# Mutating an antibody Fv against a DUF4314 protein

The target was a small DUF4314 domain-containing protein from an uncultured Nitrososphaera species. The binding site spread across its N-terminus, several strands and the neighbouring loops, mixing acidic side chains with hydrophobic surface.

Target sequence: MTRLDKTNAGRRVELVSTDDPYTKLRPGDQGTYEFCLVQSSPMENQHAIKWDSGSSLMLLQGKDSFKFVD

Starting Fv, VH and VL: VH: QVKLVQSGAEVKKPGASVKVSCKASGYTFTYGIFAWVRQAPGQGLEWIGEIRYYTGKTNYAQKFQGRATMTADTSTSTVYMELSSLRSEDTAVYYCARTDLRHPDQGVWGQGTTVTVSS VL: DIQMTQSPSSLSASVGDRVTITCQASQDIGYRLNWYQQKPGKAPKLLIYYAYYLQSGVPSRFSGSGSGTDYTFTISSLQPEDIATYYCQQTGGTTSTFGGGTKVEIK

The predicted pose of the binder on its target:
Amino acid sequence: MTRLDKTNAGRRVELVSTDDPYTKLRPGDQGTYEFCLVQSSPMENQHAIKWDSGSSLMLLQGKDSFKFVD
Amino acid sequence: QVKLVQSGAEVKKPGASVKVSCKASGYTFTYGIFAWVRQAPGQGLEWIGEIRYYTGKTNYAQKFQGRATMTADTSTSTVYMELSSLRSEDTAVYYCARTDLRHPDQGVWGQGTTVTVSS
Amino acid sequence: DIQMTQSPSSLSASVGDRVTITCQASQDIGYRLNWYQQKPGKAPKLLIYYAYYLQSGVPSRFSGSGSGTDYTFTISSLQPEDIATYYCQQTGGTTSTFGGGTKVEIK
Repeated sequence: MTRLDKTNAGRRVELVSTDDPYTKLRPGDQGTYEFCLVQSSPMENQHAIKWDSGSSLMLLQGKDSFKFVD
Repeated sequence: QVKLVQSGAEVKKPGASVKVSCKASGYTFTYGIFAWVRQAPGQGLEWIGEIRYYTGKTNYAQKFQGRATMTADTSTSTVYMELSSLRSEDTAVYYCARTDLRHPDQGVWGQGTTVTVSS
Repeated sequence: DIQMTQSPSSLSASVGDRVTITCQASQDIGYRLNWYQQKPGKAPKLLIYYAYYLQSGVPSRFSGSGSGTDYTFTISSLQPEDIATYYCQQTGGTTSTFGGGTKVEIK
């Protein structure tokens, strides 16, 4: 079952790492968590974050890393 | 940004196969999902299937299972869709479209490829 | 495959009117719904992804709403350039499905 998971909505996050070649985000950039798009493979879960920079990058659970900082 | 350029128009007879290509430019390693969608004259959009570029995994609509085959060539940044056992009802514009798991706001469509099946 | 029922199939409205289009899925799709605009002879253009989020460069008069099986697309004030056919697309299943489309005209 696929679903939108809002459990962590509103929490502050910090980017730890991403290998996305198009993003201007850098480790340490912050945003506010919105939701997770839960996929059939957990490694493909997509974390939606409203980045302070205005970036639209979603973080891919199996490839990108972030931490909560609140 | 990413652009998708598709192969040219095709005219085929019933019973033949067609293979349409979709080349991504400006594309590097990403988690792209390429879909193929067709539109018969005067009709709506019909989803055929998709391929995960980085793994080669495919999903096909039930209607096309067994007739459609999608492949990816990562060395040329190109995906392909082959449709076999063509009928006149397969006459349509065939679109490729790409999304990315990390960039859902960057959905992009190719220009379309007209396939005409006539006797 | 998940079926999508899009309503209405066509509509005619005046410039400035609010336009509402609905899509109903045969099962819960968890906000995995896109809205597209298509003009004759052109590829579809993504307007809204994940039911709510505007694609970059899309005017704010376009919006999406809904949950579960029922989703709505709204143009708050119809403009002449909005004459097009609009499609929803569910992406919640292992396969995807488009709605039948809604042709929007100015009367």

All the structures and outcomes described here were predicted by computer, and none was measured in a lab. Numbering runs sequentially along each chain rather than following an antibody scheme. Binder residues are marked VH or VL, and residues without a chain label belong to the target.

In the starting model, CDR-H3 lay against the target's acidic D19, D20 and D64 and its hydrophobic L57, M58 and L60. CDR-H2 reached E44, CDR-H1 met Y22, and the VL loops covered T2, L4, F35 and L37. A script chose the mutations, and each mutant was built on and compared with the best design so far, called the reference.

## VH L101H, VH R102W and VL G30H

In CDR-H3, VH L101 rested against the target's E44, Q46 and L60. Its neighbour VH R102 formed salt bridges with D19, D20 and D64, while VL G30 in CDR-L1 only grazed L4. They became histidine, tryptophan and histidine, respectively.

The mutant was a far poorer predicted binder and could not be placed reliably on the target. Losing both a hydrophobic contact and a charge that matched the acidic cluster was a plausible cause, though this mutant could not separate the three effects.

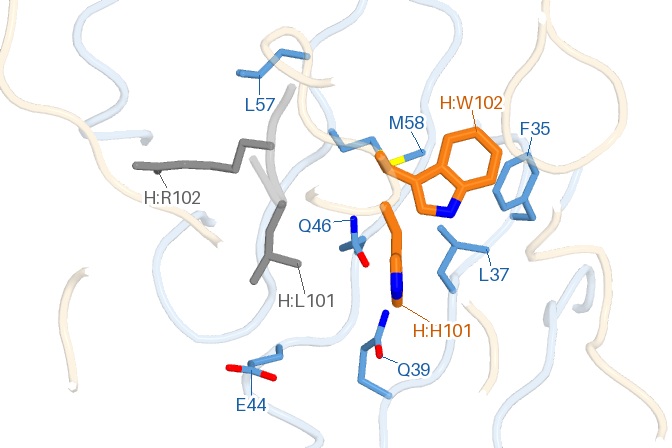
VH R102W and VH L101H are laid onto the earlier design's pose, with old side chains in gray, new ones in orange, and target F35, L37, Q39, E44, Q46, L57 and M58 in blue. In every panel, a dashed line is a polar contact in that particular model; the text goes by what most predictions agree on, which may be fewer bonds.

## VH D105N

VH D105 in CDR-H3 hydrogen-bonded to the target's S56. Asparagine kept its shape but removed its negative charge.

The mutation was predicted to be tolerated, with no real gain, so the starting design remained the reference. VH N105 only brushed S56, suggesting that neither the charge nor that hydrogen bond contributed much on balance.

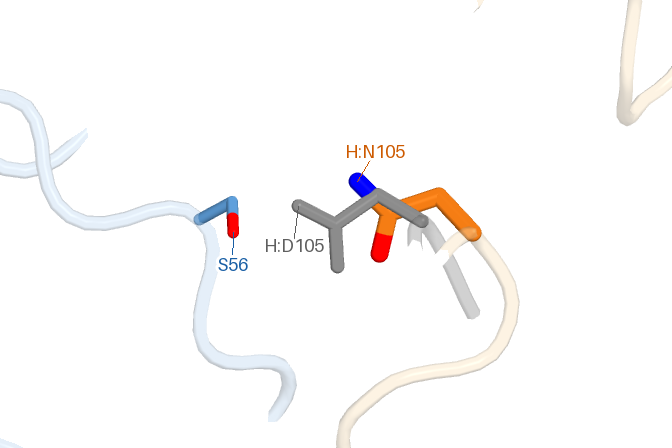
VH D105N is shown beside target S56.

## VH R52K

In CDR-H2, VH R52 made a salt bridge with the target's helical residue E44. Lysine offered the same charge on a smaller end group.

This mutant came out ahead in the prediction and became the reference. VH K52 kept the salt bridge, so the contacts did not explain the gain, although the slimmer side chain may have fitted more easily beside E44.

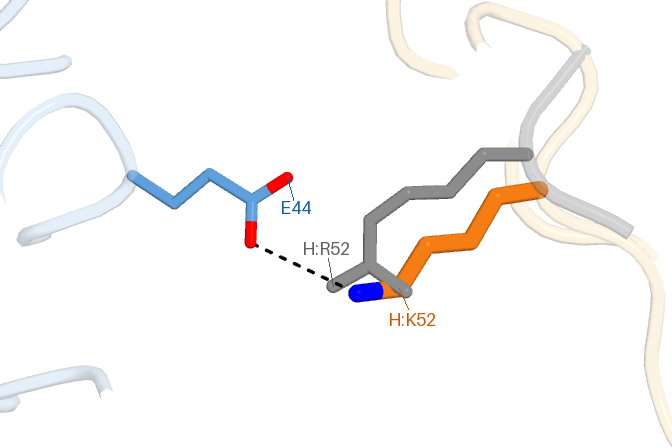
VH R52K is shown with target E44.

## VH L101H

Here histidine replaced VH L101 with no accompanying mutations. The leucine had nestled against E44, Q46 and L60 and made a backbone hydrogen bond to Q46.

The modelled interaction got much weaker, and the mutation was discarded. No trustworthy bound arrangement emerged. A flat, polar ring probably suited this spot less well than an aliphatic side chain, which could fit against L60 and the carbon stems of E44 and Q46.

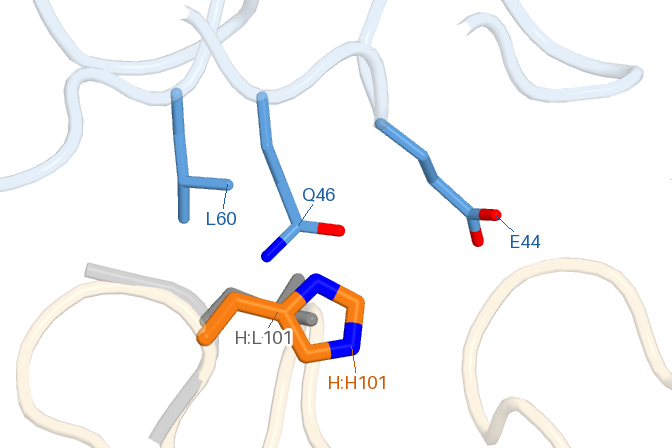
VH L101H is shown among target E44, Q46 and L60.

## VH T28V

VH T28 in CDR-H1 used its backbone to hydrogen-bond to the target's Y22. Valine exchanged the side-chain hydroxyl for a methyl group.

The prediction was essentially unchanged, and the reference kept threonine. The bond to Y22 survived, as might be expected of a main-chain contact. Elsewhere, VH L101 lost its contact with E44 at no evident cost.

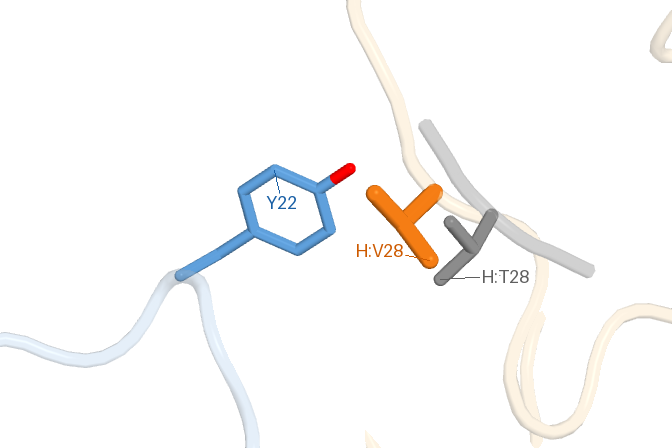
VH T28V is shown next to target Y22.

## VH H103L

VH H103 in CDR-H3 hydrogen-bonded to the target's D20 and leaned against both D20 and L57. It was changed to leucine.

This was predicted to be severely damaging, and the histidine stayed. The model found no convincing way to dock the mutant. Leucine could in principle have suited L57, but its side chain cannot donate a hydrogen bond, so it likely deprived the D20 carboxylate of a partner.

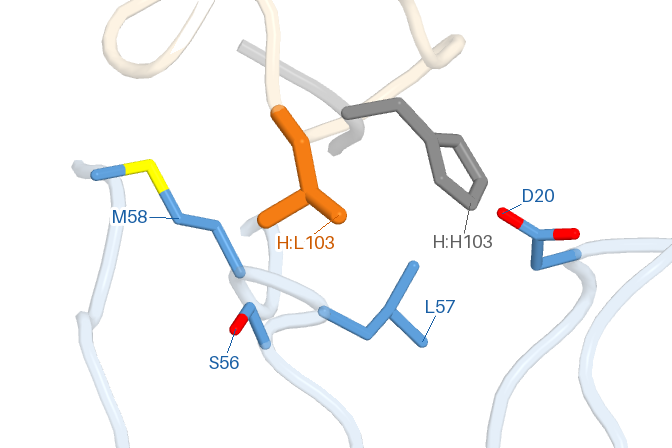
VH H103L is shown with target D20, S56, L57 and M58.

## VH Y27F, VH L101Y and VL R32S

VH Y27, which lay against the target's Y22, became phenylalanine, and VH L101, beside E44, Q46 and L60, became tyrosine. Serine replaced VL R32 in CDR-L1, which had touched T2 and L37 and hydrogen-bonded to T2 and the V38 backbone.

The combination came out far behind in the prediction and was dropped. VH F27 still met Y22, and VH R102 gained packing against M58. However, VH Y101 held Q46 and L60 without E44, and VL S32 hardly reached T2. An ill-fitting aromatic ring or the reduced VL contact could have been responsible, but neither was isolated.

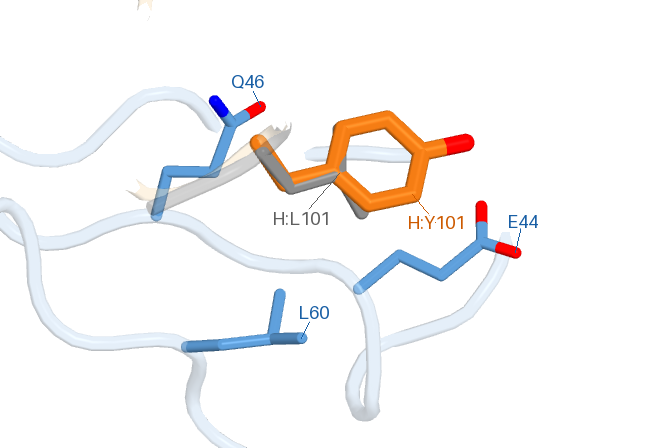
VH L101Y is shown among target E44, Q46 and L60.

## VH R102K

Besides its salt bridges with D19, D20 and D64, VH R102 lay along D20, L57 and L60 and shared a backbone hydrogen bond with M58. Lysine shortened the side chain and retained the charge.

The mutant drew level in the prediction, so the reference kept arginine. VH K102 bridged to D19 and D64, preserved the backbone bond, touched M58 and L60, and added a hydrogen bond to T18. Meanwhile VH Y31 picked up D19, and VH F29 met Y22. Either long, positive side chain apparently satisfied the acidic cluster.

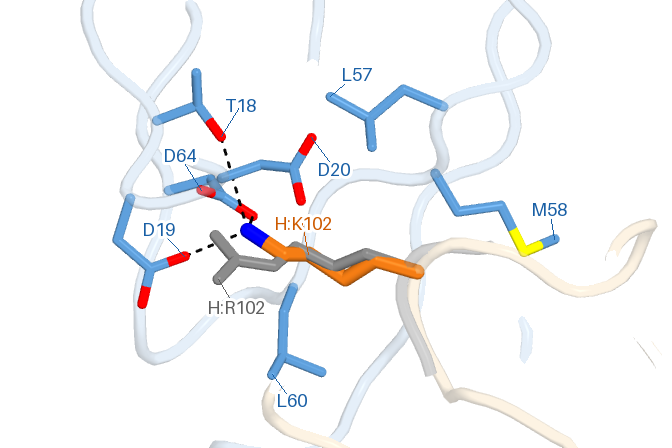
VH R102K is shown with target T18, D19, D20, L57, M58, L60 and D64.

## VH G26Q, VH L101E and VL Y53R

Glutamine replaced VH G26, which skimmed the target's Y22, and glutamate replaced VH L101 next to E44, Q46 and L60. In CDR-L2, arginine replaced VL Y53, which rested on F35.

The result was a much poorer predicted binder with no dependable binding geometry, and the reference stood. A negative charge beside E44 may have been repelled, and removing the aromatic partner of F35 may have added to the cost. The individual contributions remained unknown.

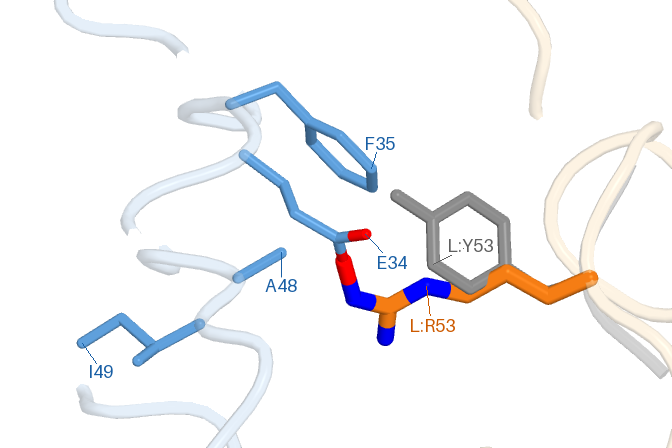
VL Y53R is shown near target E34, F35, A48 and I49.

## VH R102L

This mutation put an uncharged leucine in place of VH R102, which had paired with the target's D19, D20 and D64 while touching L57 and L60.

The modelled interaction became far weaker, so arginine was retained. The mutant could not be positioned with any certainty. Since lysine had been tolerated, the likely requirement was a positive charge with enough reach to meet the aspartates.

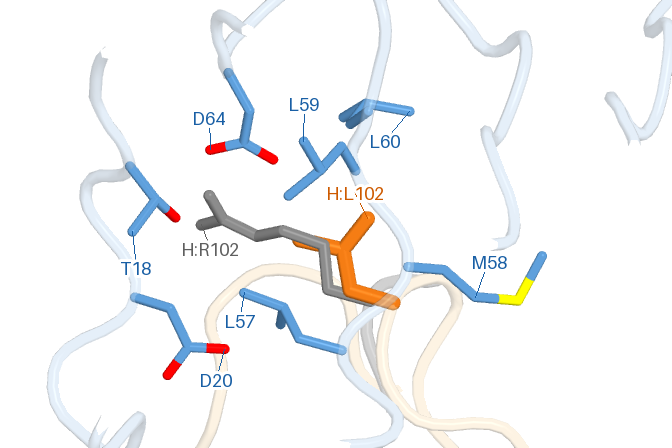
VH R102L is shown with target T18, D20, L57, M58, L59, L60 and D64.

## VH D105N, VH G107E and VL T95P

Asparagine again replaced VH D105, the hydrogen-bond partner of the target's S56. It came with glutamate for VH G107 in CDR-H3 and proline for VL T95 in CDR-L3, two positions without lasting target contact.

Together the mutations were predicted to be advantageous, and all three joined VH R52K in the reference. VH N105 hydrogen-bonded to S56, while VH E107 and VL P95 still made no consistent contact, leaving the gain unexplained at the interface. An effect on loop shape or stiffness was possible, but no single mutation could be credited.

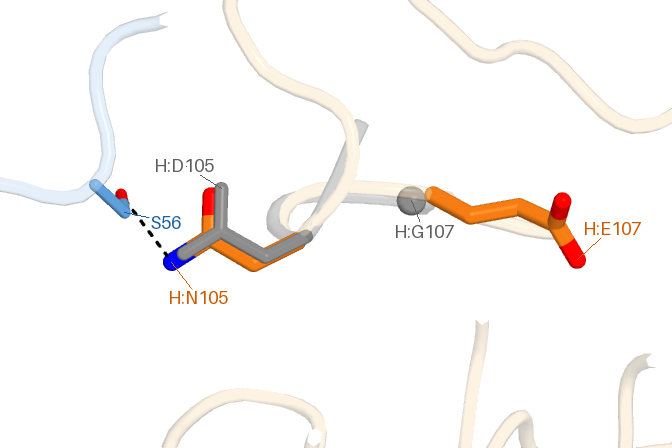
VH D105N and VH G107E are shown with target S56.

## VH G26A, VH P104T and VL R32T

VH G26, at the fringe of the target's Y22, became alanine. Threonine replaced both VH P104, which sat against M58, and VL R32, which touched T2 and L37 and hydrogen-bonded to T2 and the R3 backbone.

This mutant fell behind in the prediction and was not kept. VH T104 still met M58, VL T32 touched only T2, and VH A26 had no stable contact. New contacts formed elsewhere with S56 and L4, but VH H103 lost its hydrogen bond to D20, VH T28 its bond to Y22, and VH L101 its contact with E44. Removing the proline may have loosened CDR-H3, though the other mutations could also have contributed.

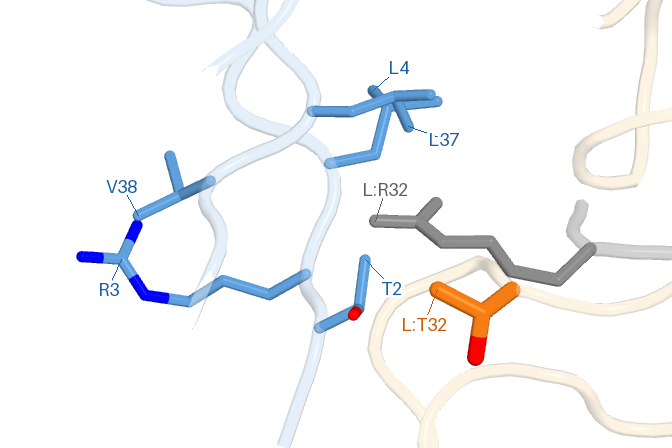
VL R32T is shown with target T2, R3, L4, L37 and V38.

## VL Y52F

VL Y52 in CDR-L2 had no persistent contact with the target. Phenylalanine removed its hydroxyl group.

The modelled interaction stayed about the same, and the reference was unchanged. VL F52 did not engage the target either, which probably explained why the hydroxyl mattered so little.

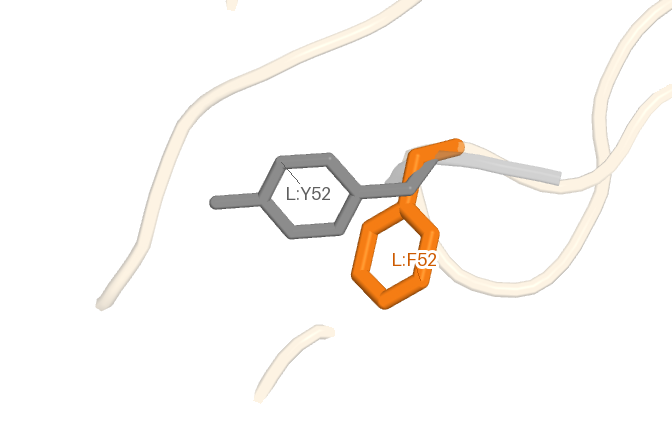
VL Y52F is shown with no target residue close enough to be drawn.

## VH L101V

Valine kept VH L101 aliphatic but shortened the side chain that had reached the target's E44, Q46 and L60.

The mutation was predicted to be damaging, though less so than histidine had been, and leucine stayed. VH V101 retained Q46 and L60, including the backbone bond, but missed E44. VH Y54 also lost its hydrogen bond to E44, and VL R32 its contact with L37. Hydrophobicity alone seemed insufficient here, with leucine's length and shape probably helping to seat the surrounding residues.

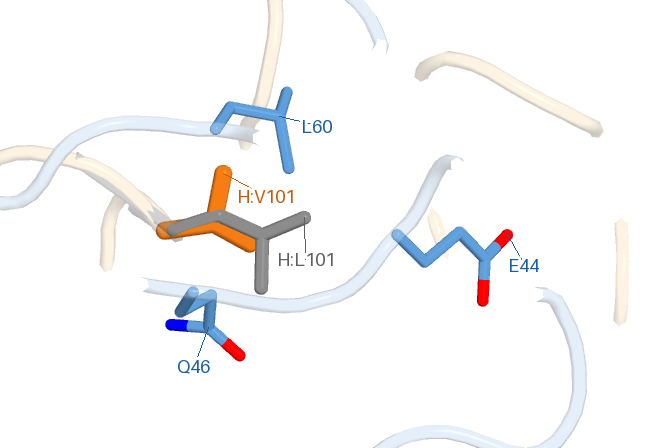
VH L101V is shown among target E44, Q46 and L60.

## VL G92V

VL G92 in CDR-L3 made only glancing contact with the target's M1 and T2. Valine added a branched side chain.

The mutant came out neither ahead nor behind in the prediction, so glycine was kept. VL V92 merely grazed T2, and VL Y50 gained contact with F35. There appeared to be room for valine but little for it to grip.

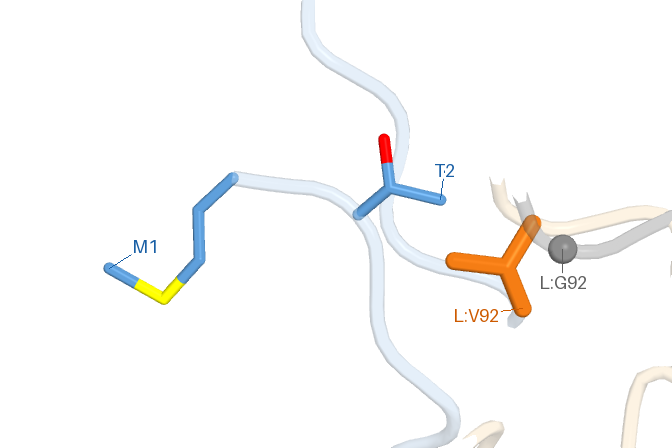
VL G92V is shown beside target M1 and T2.

## VL R32L

Leucine replaced VL R32, which lay against the target's T2 and L37 and hydrogen-bonded to T2 and the R3 backbone.

The modelled interaction got stronger, and this mutant became the reference. VL L32 simply rested against T2, without those hydrogen bonds, so the contacts gave no clear explanation. VL Y50 gained F35, but that had also happened with VL G92V to no benefit. Leucine may have been easier to bury than a charged arginine near L4 and L37. Serine and threonine had also removed the charge, but they were smaller, polar and tested only alongside other mutations.

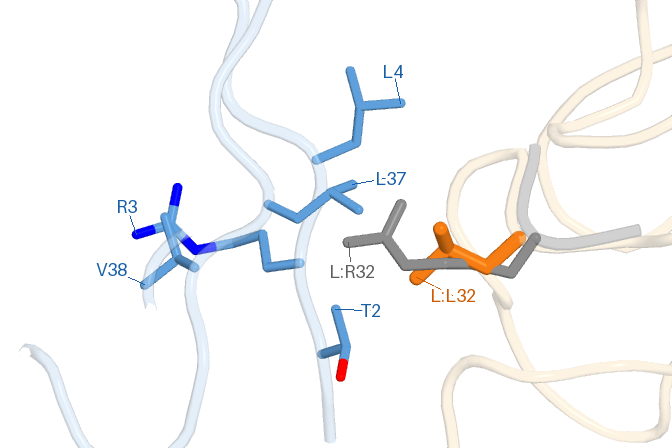
VL R32L is shown with target T2, R3, L4, L37 and V38.

## The resulting design

The best design carried VH R52K, VH D105N, VH G107E, VL R32L and VL T95P. It was a far better predicted binder than the starting Fv, and its interface was modelled with confidence.

Final Fv: VH: QVKLVQSGAEVKKPGASVKVSCKASGYTFTYGIFAWVRQAPGQGLEWIGEIKYYTGKTNYAQKFQGRATMTADTSTSTVYMELSSLRSEDTAVYYCARTDLRHPNQEVWGQGTTVTVSS VL: DIQMTQSPSSLSASVGDRVTITCQASQDIGYLLNWYQQKPGKAPKLLIYYAYYLQSGVPSRFSGSGSGTDYTFTISSLQPEDIATYYCQQTGGTPSTFGGGTKVEIK

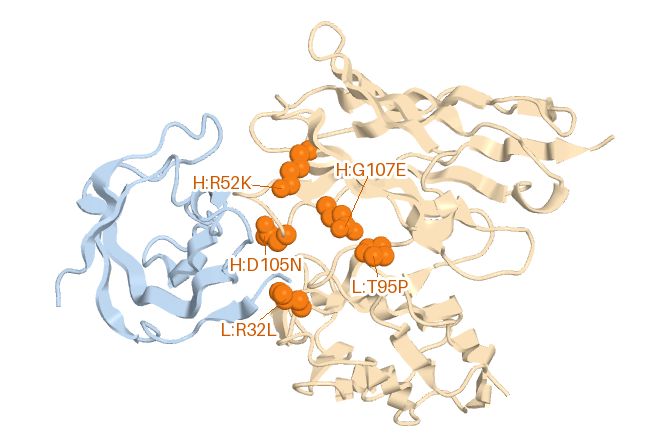
The whole final complex is shown with the target in pale blue, the binder in pale orange, and side chains that differ from the start as orange spheres.

## What this target wants from a binder

The predictions favored an interface carried by three adjacent CDR-H3 residues. VH 101 did best as leucine, fitted against the target's E44, Q46 and L60. VH 102 called for a long, positive side chain, arginine or lysine, facing D19 and D64. VH 103 preferred histidine to leucine, probably for its hydrogen bond to D20.

Around that core, the models favored lysine over arginine at VH 52, opposite E44, and leucine over arginine at VL 32, against T2. VL Y31, VL Y50 and VL Y53 covered the hydrophobic L4, F35 and L37, although none was tested alone. The single mutations at VH 28, VH 105, VL 52 and VL 92 made little difference.

The changes to avoid, according to the predictions, were histidine or the shorter valine at VH 101, and leucine at VH 102 or VH 103, where the target's aspartates appeared to need charged or polar partners. Tyrosine or glutamate at VH 101 and tryptophan at VH 102 were also suspect, though they were seen only in combinations.